# Reviewing a minibinder against the IS200 transposase from Clostridia

Target sequence: MPRIPRLKKGEYCTYHVIQRGNERKNIFLDDRDKQRFLDTLASIKDRFNCKFYAYCLMNNHVHLVVDTNGSDISQIMKSLNVSYVMYFNRKYERCGHLFQDRFKSEVIDNDQYLLEVTRYIHLNPVQANMVKDAAHYPWSSYAVYTGGEDQLQNLVDTSLVLKYFSDHYAKACRKYIEYVQRGTEAENDGEQRPAILDFPDAEDEAIREPASNLGPMSLIEAIADEYSLQVSDLTSKRTPHTAARNDAIKQIKRRCNLGLRDIGTLFGGLSESAVSKILKG

Starting minibinder sequence: MARRRKIDAEAVFERLRERFPGEDEELVDDFLDLFFIAADLGDPEDFLAGLESNAPELAGGDPARREIVREAIRLYREALDEARRRNRRR

Structure prediction before any mutation:
């Protein structure tokens, strides 16, 4: 049977994309999560017939360089994000959004800028003080650009960037290494910086304090809407809407990994005993 | 080498589209992408559990979208149960 083709009404564009965790949350908690994201990227490449020129998986955000090849970047990112979030929420027994509502994107419209964005992405772990050398970070595409064949999964197309340096593969890789090393030196004169850096990087702000788990609050909001109530009607300690509040408590317990104390706090300071009686009754 | 369960993503999508003709075509089409990605990743039971736990977010508080999400879950569960029965007979 022939597959139903995805009708594509996007642009032929290359984008630098940043996708961040909501409320400063890590989106990868272990190496298997990072591998799952890469496996999902490979499926996205096949489904949308797009190309990836670079990636870097940080703990609370990702950088991608995506050639859409005529597909809609918003559709690509939606499918990627929904697929990964379903895995993440399932594995860690949470609910609600994992990513910020919008990814950040910038069009890459010339080869020089593509080189600079690619270097920036590969240097991100160095600039974040996670490693001293880009070659030591396993969760970026740098190894593919430097001849690390046993780590290749045909996910990243290096040919466009490498041919800028040389038609000879090994020489191109050595020149790319030198190019990245120049990027670690302060004040490289006259070199273009990625335009996406002109926006505040919420990542630095996001690592300052732990955020509350928004998954339960999003579910409470949805339940309040179902009952035609305000959130405060469900979460007030002395609400007259006790049937709706009790249903919300049961749904939160079933769908979020929260203890009775945390549930009581969400619902106006109910005691653990009161929550327990509601769940039994 | 993990063995793949035989879920026909296109068949599930076609049943979903037939149930909601002309309704929220973007959401229904998004399920086609999700079903194919799930087939590539090879764990239909985990995918179904993910749909169930993320249904409120997929629906976005919209009752019409909620019904579509519920039906997608039901259809996928039926397909998984049928695949399990076929595998047991072998």
């Amino acid at each position: 049977m022939p597959r139903i083709p995805r009708l594509k009404k996007g642009e032929y564009c290359t984008y630098h994309v940043i996708q961040r965790g909501n409320e400063r949350k890590n989106i990868f908690l272990d190496d298997r999560d990072k591998q799952r994201f890469l496996d999902t990227l490979a499926s996205i490449k096949d489904r949308f017939n797009c190309k990836f020129y670079a990636y870097c998986l940080m703990n609370n955000h990702v950088h991608l360089v995506v050639d859409t090849n005529g597909s809609d970047i918003s559709q690509i990112m939606k499918s990627l994000n929904v697929s990964y979030v379903m895995y993440f929420n399932r594995k860690y027994e949470r609910c609600g959004h994992l990513f910020q509502d919008r990814f950040k994107s910038e069009v890459i419209d010339n080869d020089q800028y593509l080189l600079e964005v690619t270097r920036y992405i590969h240097l991100n772990p160095v600039q974040a003080n996670m490693v001293k050398d880009a070659a030591h970070y396993p969760w970026s595409s740098y190894a593919v650009y430097t001849g690390g064949e046993d780590q290749l999964q045909n996910l990243v197309d290096t040919s466009l960037v490498l041919k800028y340096f040389s038609d000879h593969y090994a020489k191109a890789c050595r020149k790319y290494i030198e190019y990245v090393q120049r990027g670690t030196e302060a004040e490289n004169d006259g070199e273009q910086r990625p335009a996406i850096l002109d926006f505040p990087d919420a990542e630095d702000e996001a690592i300052r304090e732990p955020a509350s788990n928004l998954g339960p609050m999003s579910l409470i909001e949805a339940i309040a809407d179902e009952y035609s109530l305000q959130v405060s009607d469900l979460t007030s300690k002395r609400t007259p809407h006790t049937a709706a509040r009790n249903d919300a408590i049961k749904q939160i317990k079933r769908r979020c990994n929260l203890g009775l104390r945390d549930i009581g706090t969400l619902f106006g300071g109910l005691s653990e005993s009161a929550v327990s009686k509601i769940l039994k009754g | 080498m993990a063995r793949r369960r035989k879920i026909d993503a296109e068949a599930v999508f076609e049943r979903l589209r037939e149930r909601f003709p002309g309704e929220d075509e973007e959401l229904v089409d998004d399920f086609l992408d999700l079903f194919f990605i799930a087939a590539d990743l090879g764990d239909p039971e985990d995918f179904l559990a993910g749909l169930e736990s993320n249904a409120p977010e997929l629906a976005g508080g919209d009752p019409a979208r909620r019904e579509i999400v519920r039906e997608a879950i039901r259809l996928y569960r039926e397909a998984l149960d049928e695949a399990r029965r076929r595998n047991r007979r072998r």

Nothing here was measured: all structures and all effects on binding are a model's predictions.

## Step 1: D29E

D29E, in the binder's second helix, was predicted to be tolerated, with no clear gain. Asp29 had only grazed the target's Arg6. The longer Glu29 lay against that arginine, formed a salt bridge with it and hydrogen-bonded to the backbone of target Leu7. Exposed polar contacts must compete with water, which may be why these brought no benefit. The starting design remained the template.

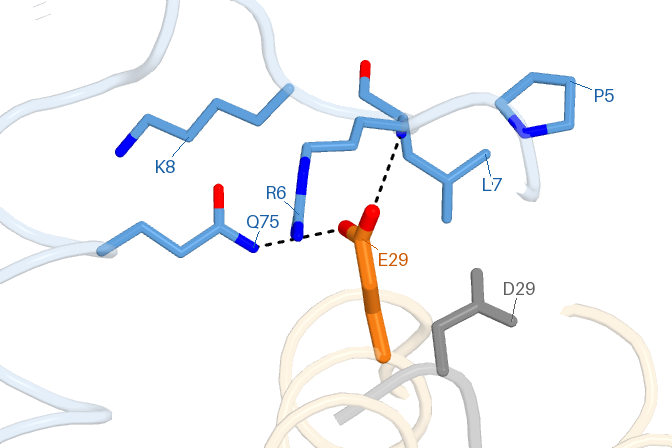
D29E near target Arg6 and Leu7, with the old side chain in gray, the new one in orange and the target's residues in blue. Here and below, any dashes link polar atoms that lie close in one sampled model; a bond that most other predictions lack is treated as absent in the text.

## Step 2: D46E

With D46E, in the third helix, computed binding stayed about level. Asp46 had formed a salt bridge with the target's Arg90, whereas Glu46 carried the same charge but hardly reached it. This suggested that the bridge contributed little. The replacement was not kept.

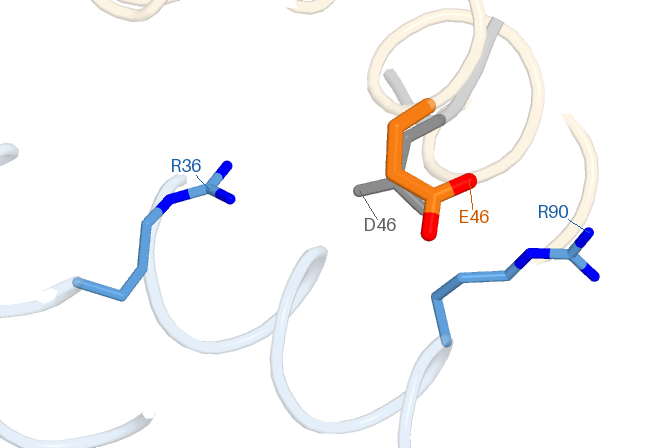
D46E, shown with target Arg36 and Arg90.

## Step 3: L41K

The modelled interaction got weaker with L41K. Leu41, in the second helix, had rested against the target's Arg36 and Asp39, while Lys41 made only glancing contact with target Asp39, Ala42 and Ser43. Even charged residues offer nonpolar carbons for a leucine to cover. The lysine probably gave up that packing without gaining a salt bridge to the aspartate, and the template kept Leu41.

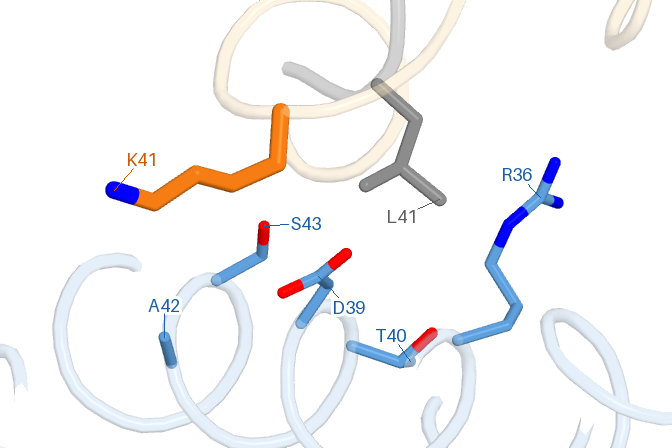
L41K beside target Arg36, Asp39, Ala42 and Ser43.

## Step 4: F47M

F47M, in the third helix, was predicted to diminish binding. Both Phe47 and Met47 lay against the target's Met86, but the surroundings shifted: binder Leu34 picked up contact with Met86, and binder Ile37 lost contact with target Ser79. A rigid aromatic ring may have supported this hydrophobic cluster better than a slim, flexible methionine did. Phe47 stayed.

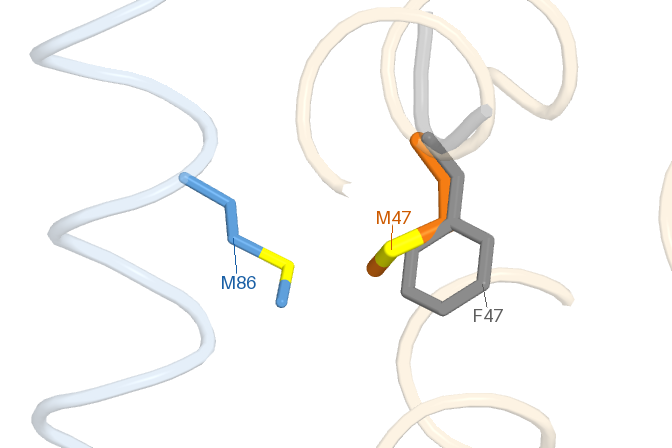
F47M next to target Met86.

## Step 5: I37T

Computed binding went down sharply with I37T. From the second helix, Ile37 had nestled among the target's Ser43, Ile44, Ser79 and Ser83, spanning two helices. With Thr37, the model could no longer place the binder reliably. Threonine keeps the branched shape but is smaller and more polar, so the site probably needed nonpolar bulk despite its serines. The replacement was dropped.

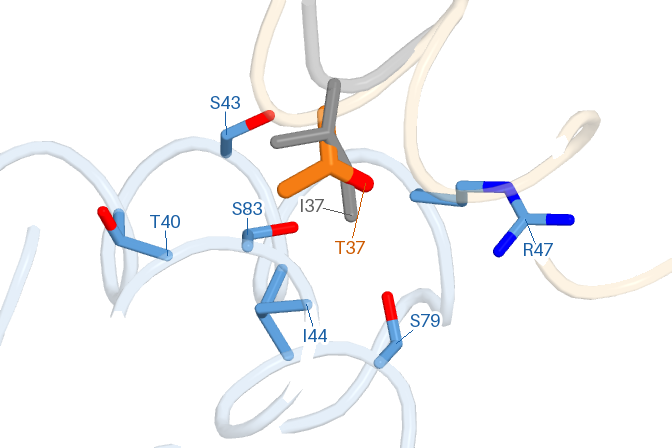
I37T among target Ser43, Ile44, Ser79 and Ser83.

## Step 6: E52K

E52K left the modelled interaction essentially unchanged. Neither Glu52 nor Lys52, in the third helix, made any lasting contact with the target, which probably explained why a full charge reversal mattered so little. The template was left as it was.

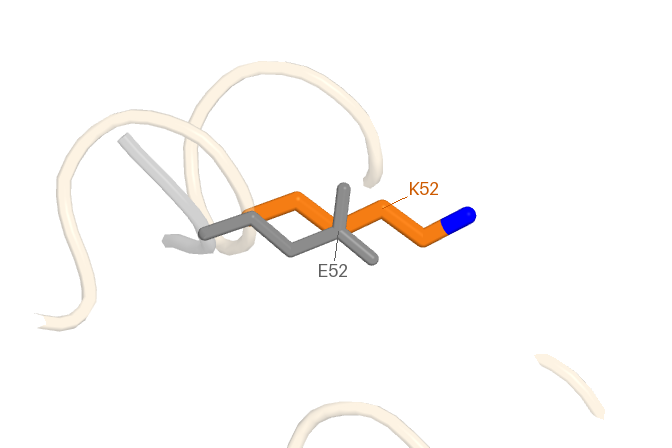
E52K, with no target residue close enough to be drawn.

## Step 7: A49V

A49V, also in the third helix, was predicted to be neutral. Ala49 had leaned on the target's Arg90, and Val49 did the same. There appeared to be room for the larger side chain, but it reached no new partner and was not carried forward.

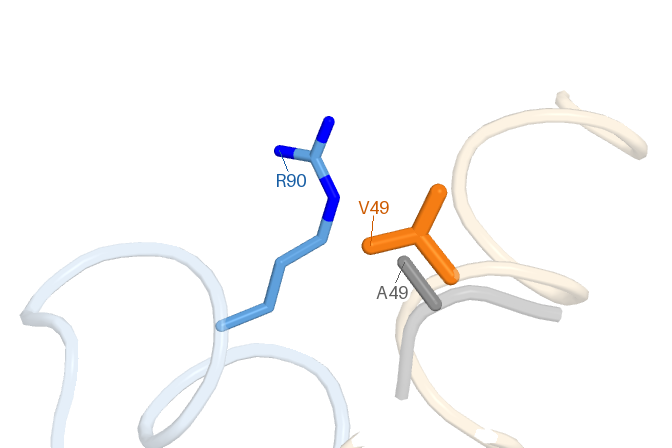
A49V beside target Arg90.

## Step 8: S53R

S53R was predicted to boost binding. Ser53, in the third helix, had had no consistent partner on the target. Arg53 stretched along the target's Asn89 and Glu93 and hydrogen-bonded to the backbone of its Arg94. Arginine's long chain and hydrogen-bond donors seemed well suited to this spot, where a target helix gives way to a loop, and they extended the interface. This variant became the template.

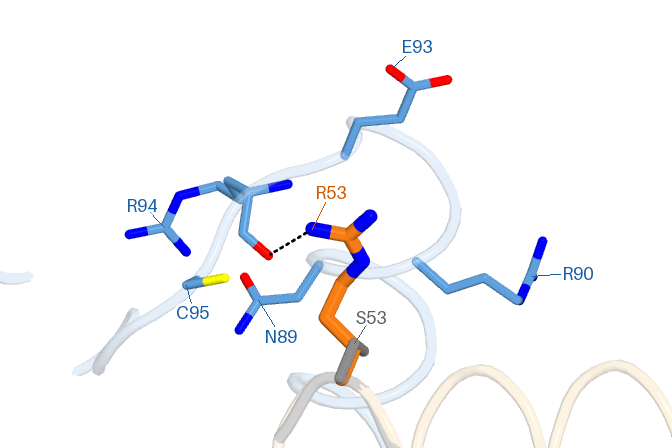
S53R with target Asn89, Glu93 and Arg94.

## Step 9: E10Y

E10Y, in the first helix, was predicted to be severely damaging. Glu10 had lain against Ile4 in the target's N-terminal loop, and the Tyr10 variant gave no dependable bound structure. The ring may have crowded that loop, or the lost charge may have mattered, but the one modest contact did not explain so large an effect. The template retained Glu10.

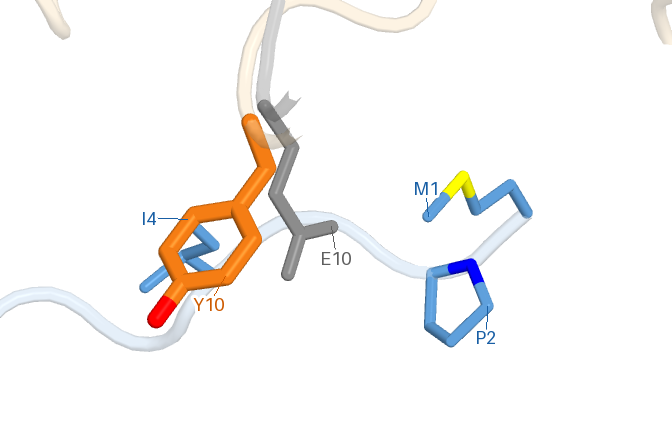
E10Y near target Met1, Pro2 and Ile4, with the variant laid onto the earlier design's pose.

## Step 10: D33E

The modelled interaction got much weaker with D33E. Asp33, in the second helix, had formed salt bridges with the target's Arg6 and Arg47, touched its Phe48 and hydrogen-bonded to its Ser79. With Glu33, the binder's placement became uncertain. Since the charge was unchanged, the likely problem was length: an extra methylene could push the carboxylate out of a closely fitted network. Asp33 was kept.

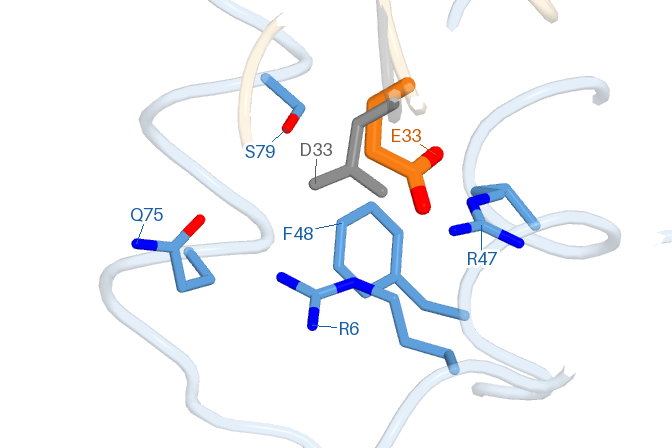
D33E amid target Arg6, Arg47, Phe48 and Ser79, with the variant laid onto the earlier design's pose.

## Step 11: F36A

Computed binding went up with F36A. Phe36, in the second helix, had pressed against the target's Arg47, and Ala36 still did, while neighboring binder Ile37 lost its contact with target Ile44. These contacts did not account for the gain. Possibly the ring had crowded the arginine, or alanine had favored the helix. The replacement joined S53R in the template.

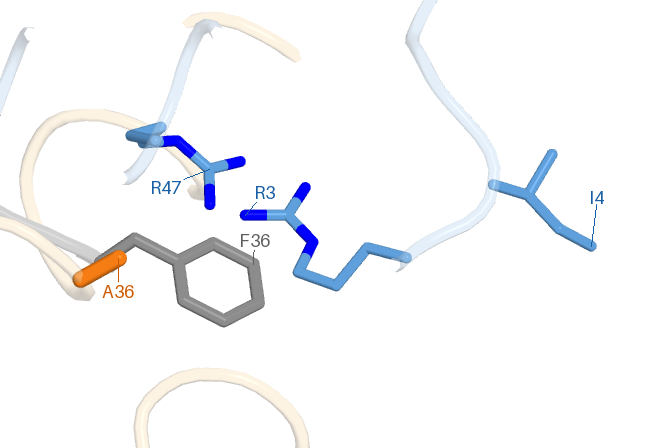
F36A, shown with target Arg3, Ile4 and Arg47.

## Step 12: D30Y

D30Y was predicted to diminish binding greatly. Asp30, in the second helix, had hydrogen-bonded to the target's Gln75 and lain against its Lys78, forming a salt bridge. No convincing complex emerged with Tyr30. A bulky neutral ring could not replace the charge pairing and may also have obstructed the approach of the helix. The template was unchanged.

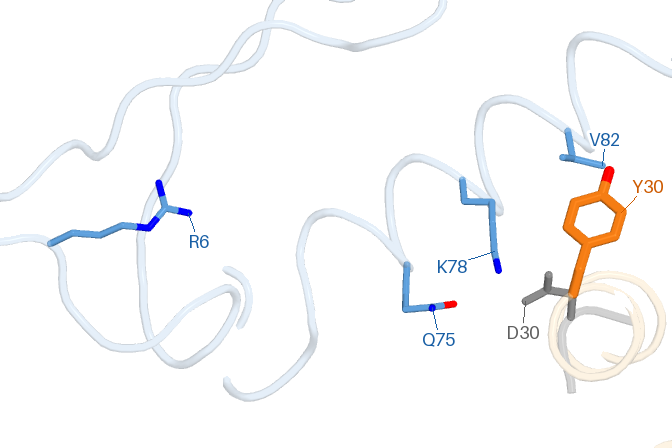
D30Y near target Gln75, Lys78 and Val82.

## Step 13: E57M

E57M, in the third helix, was predicted to be tolerated without a clear advantage. Glu57 had touched the target's Gly96 and hydrogen-bonded to its backbone. Met57 gave up that bond but settled against target Val85, Gly96 and His97. Broader packing apparently about offset the lost polar contact, and the template kept Glu57.

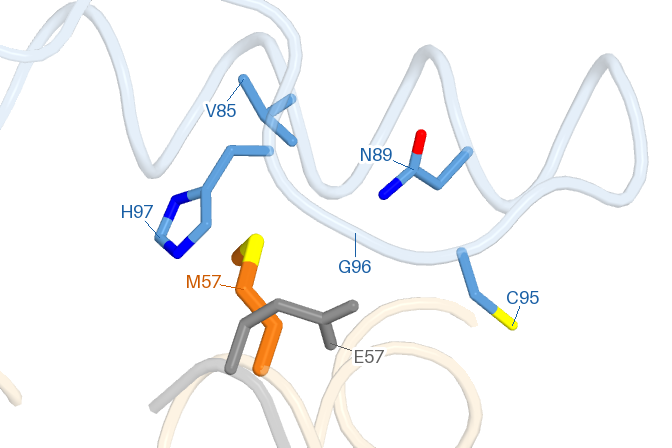
E57M beside target Val85, Gly96 and His97.

## Step 14: D46G+E57M

Together, D46G+E57M were predicted to be advantageous. The salt bridge from Asp46 to the target's Arg90 gave way to a hydrogen bond from the backbone of Gly46. Met57 again traded the hydrogen bond to target Gly96 for packing against Val85, Gly96 and His97. Elsewhere, binder Glu10 and Leu32 gained contact with target Ile4, and binder Asn54 with target Asn89.

Because E57M alone had been neutral on this template, the gain appeared to require D46G, perhaps because removing the side chain let the third helix sit differently. D46G was never tried alone, so the two may have cooperated. Both replacements entered the template.

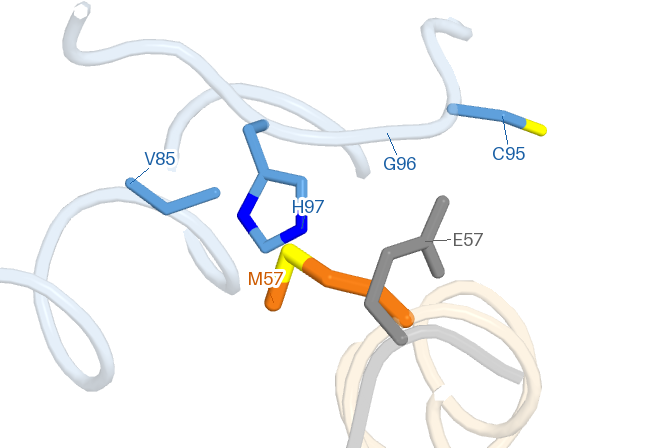
The E57M replacement of this step, with target Val85, Gly96 and His97.

## The final design

The best design carried F36A+D46G+S53R+E57M. Its computed binding was far stronger than that of the starting design, and its interface was predicted with confidence.

Final sequence: MARRRKIDAEAVFERLRERFPGEDEELVDDFLDLFAIAADLGDPEGFLAGLERNAPMLAGGDPARREIVREAIRLYREALDEARRRNRRR

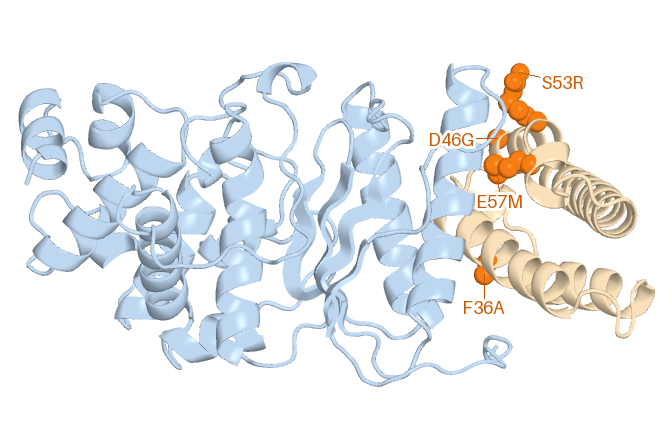
The final complex, with the target in pale blue, the binder in pale orange and the side chains that differ from the start as orange spheres.

## What the predictions favored for this target

On the binder's second helix, the predictions favored short acidic side chains facing the target's basic residues: Asp30 at target Lys78 and Gln75, and Asp33 at target Arg47 and Ser79. They also favored nonpolar bulk, with Ile37 among target Ser43, Ser79 and Ser83, and Leu41 against target Arg36 and Asp39. At binder position 36, a small alanine suited target Arg47 better than phenylalanine did.

On the third helix, the preference was for aromatic Phe47 against target Met86 and long Arg53 reaching the backbone of target Arg94. Gly46 at target Arg90 was favored in combination with Met57 at target Val85, Gly96 and His97. Binder positions 29, 49 and 52 were indifferent to the single replacements tried. On the first helix, Glu10 beside target Ile4 was worth preserving.

The changes most to avoid, by prediction, were tyrosine at binder position 10 or 30, a longer acid at 33 and a smaller, polar residue at 37. Lysine at 41 and methionine at 47 were also unfavorable.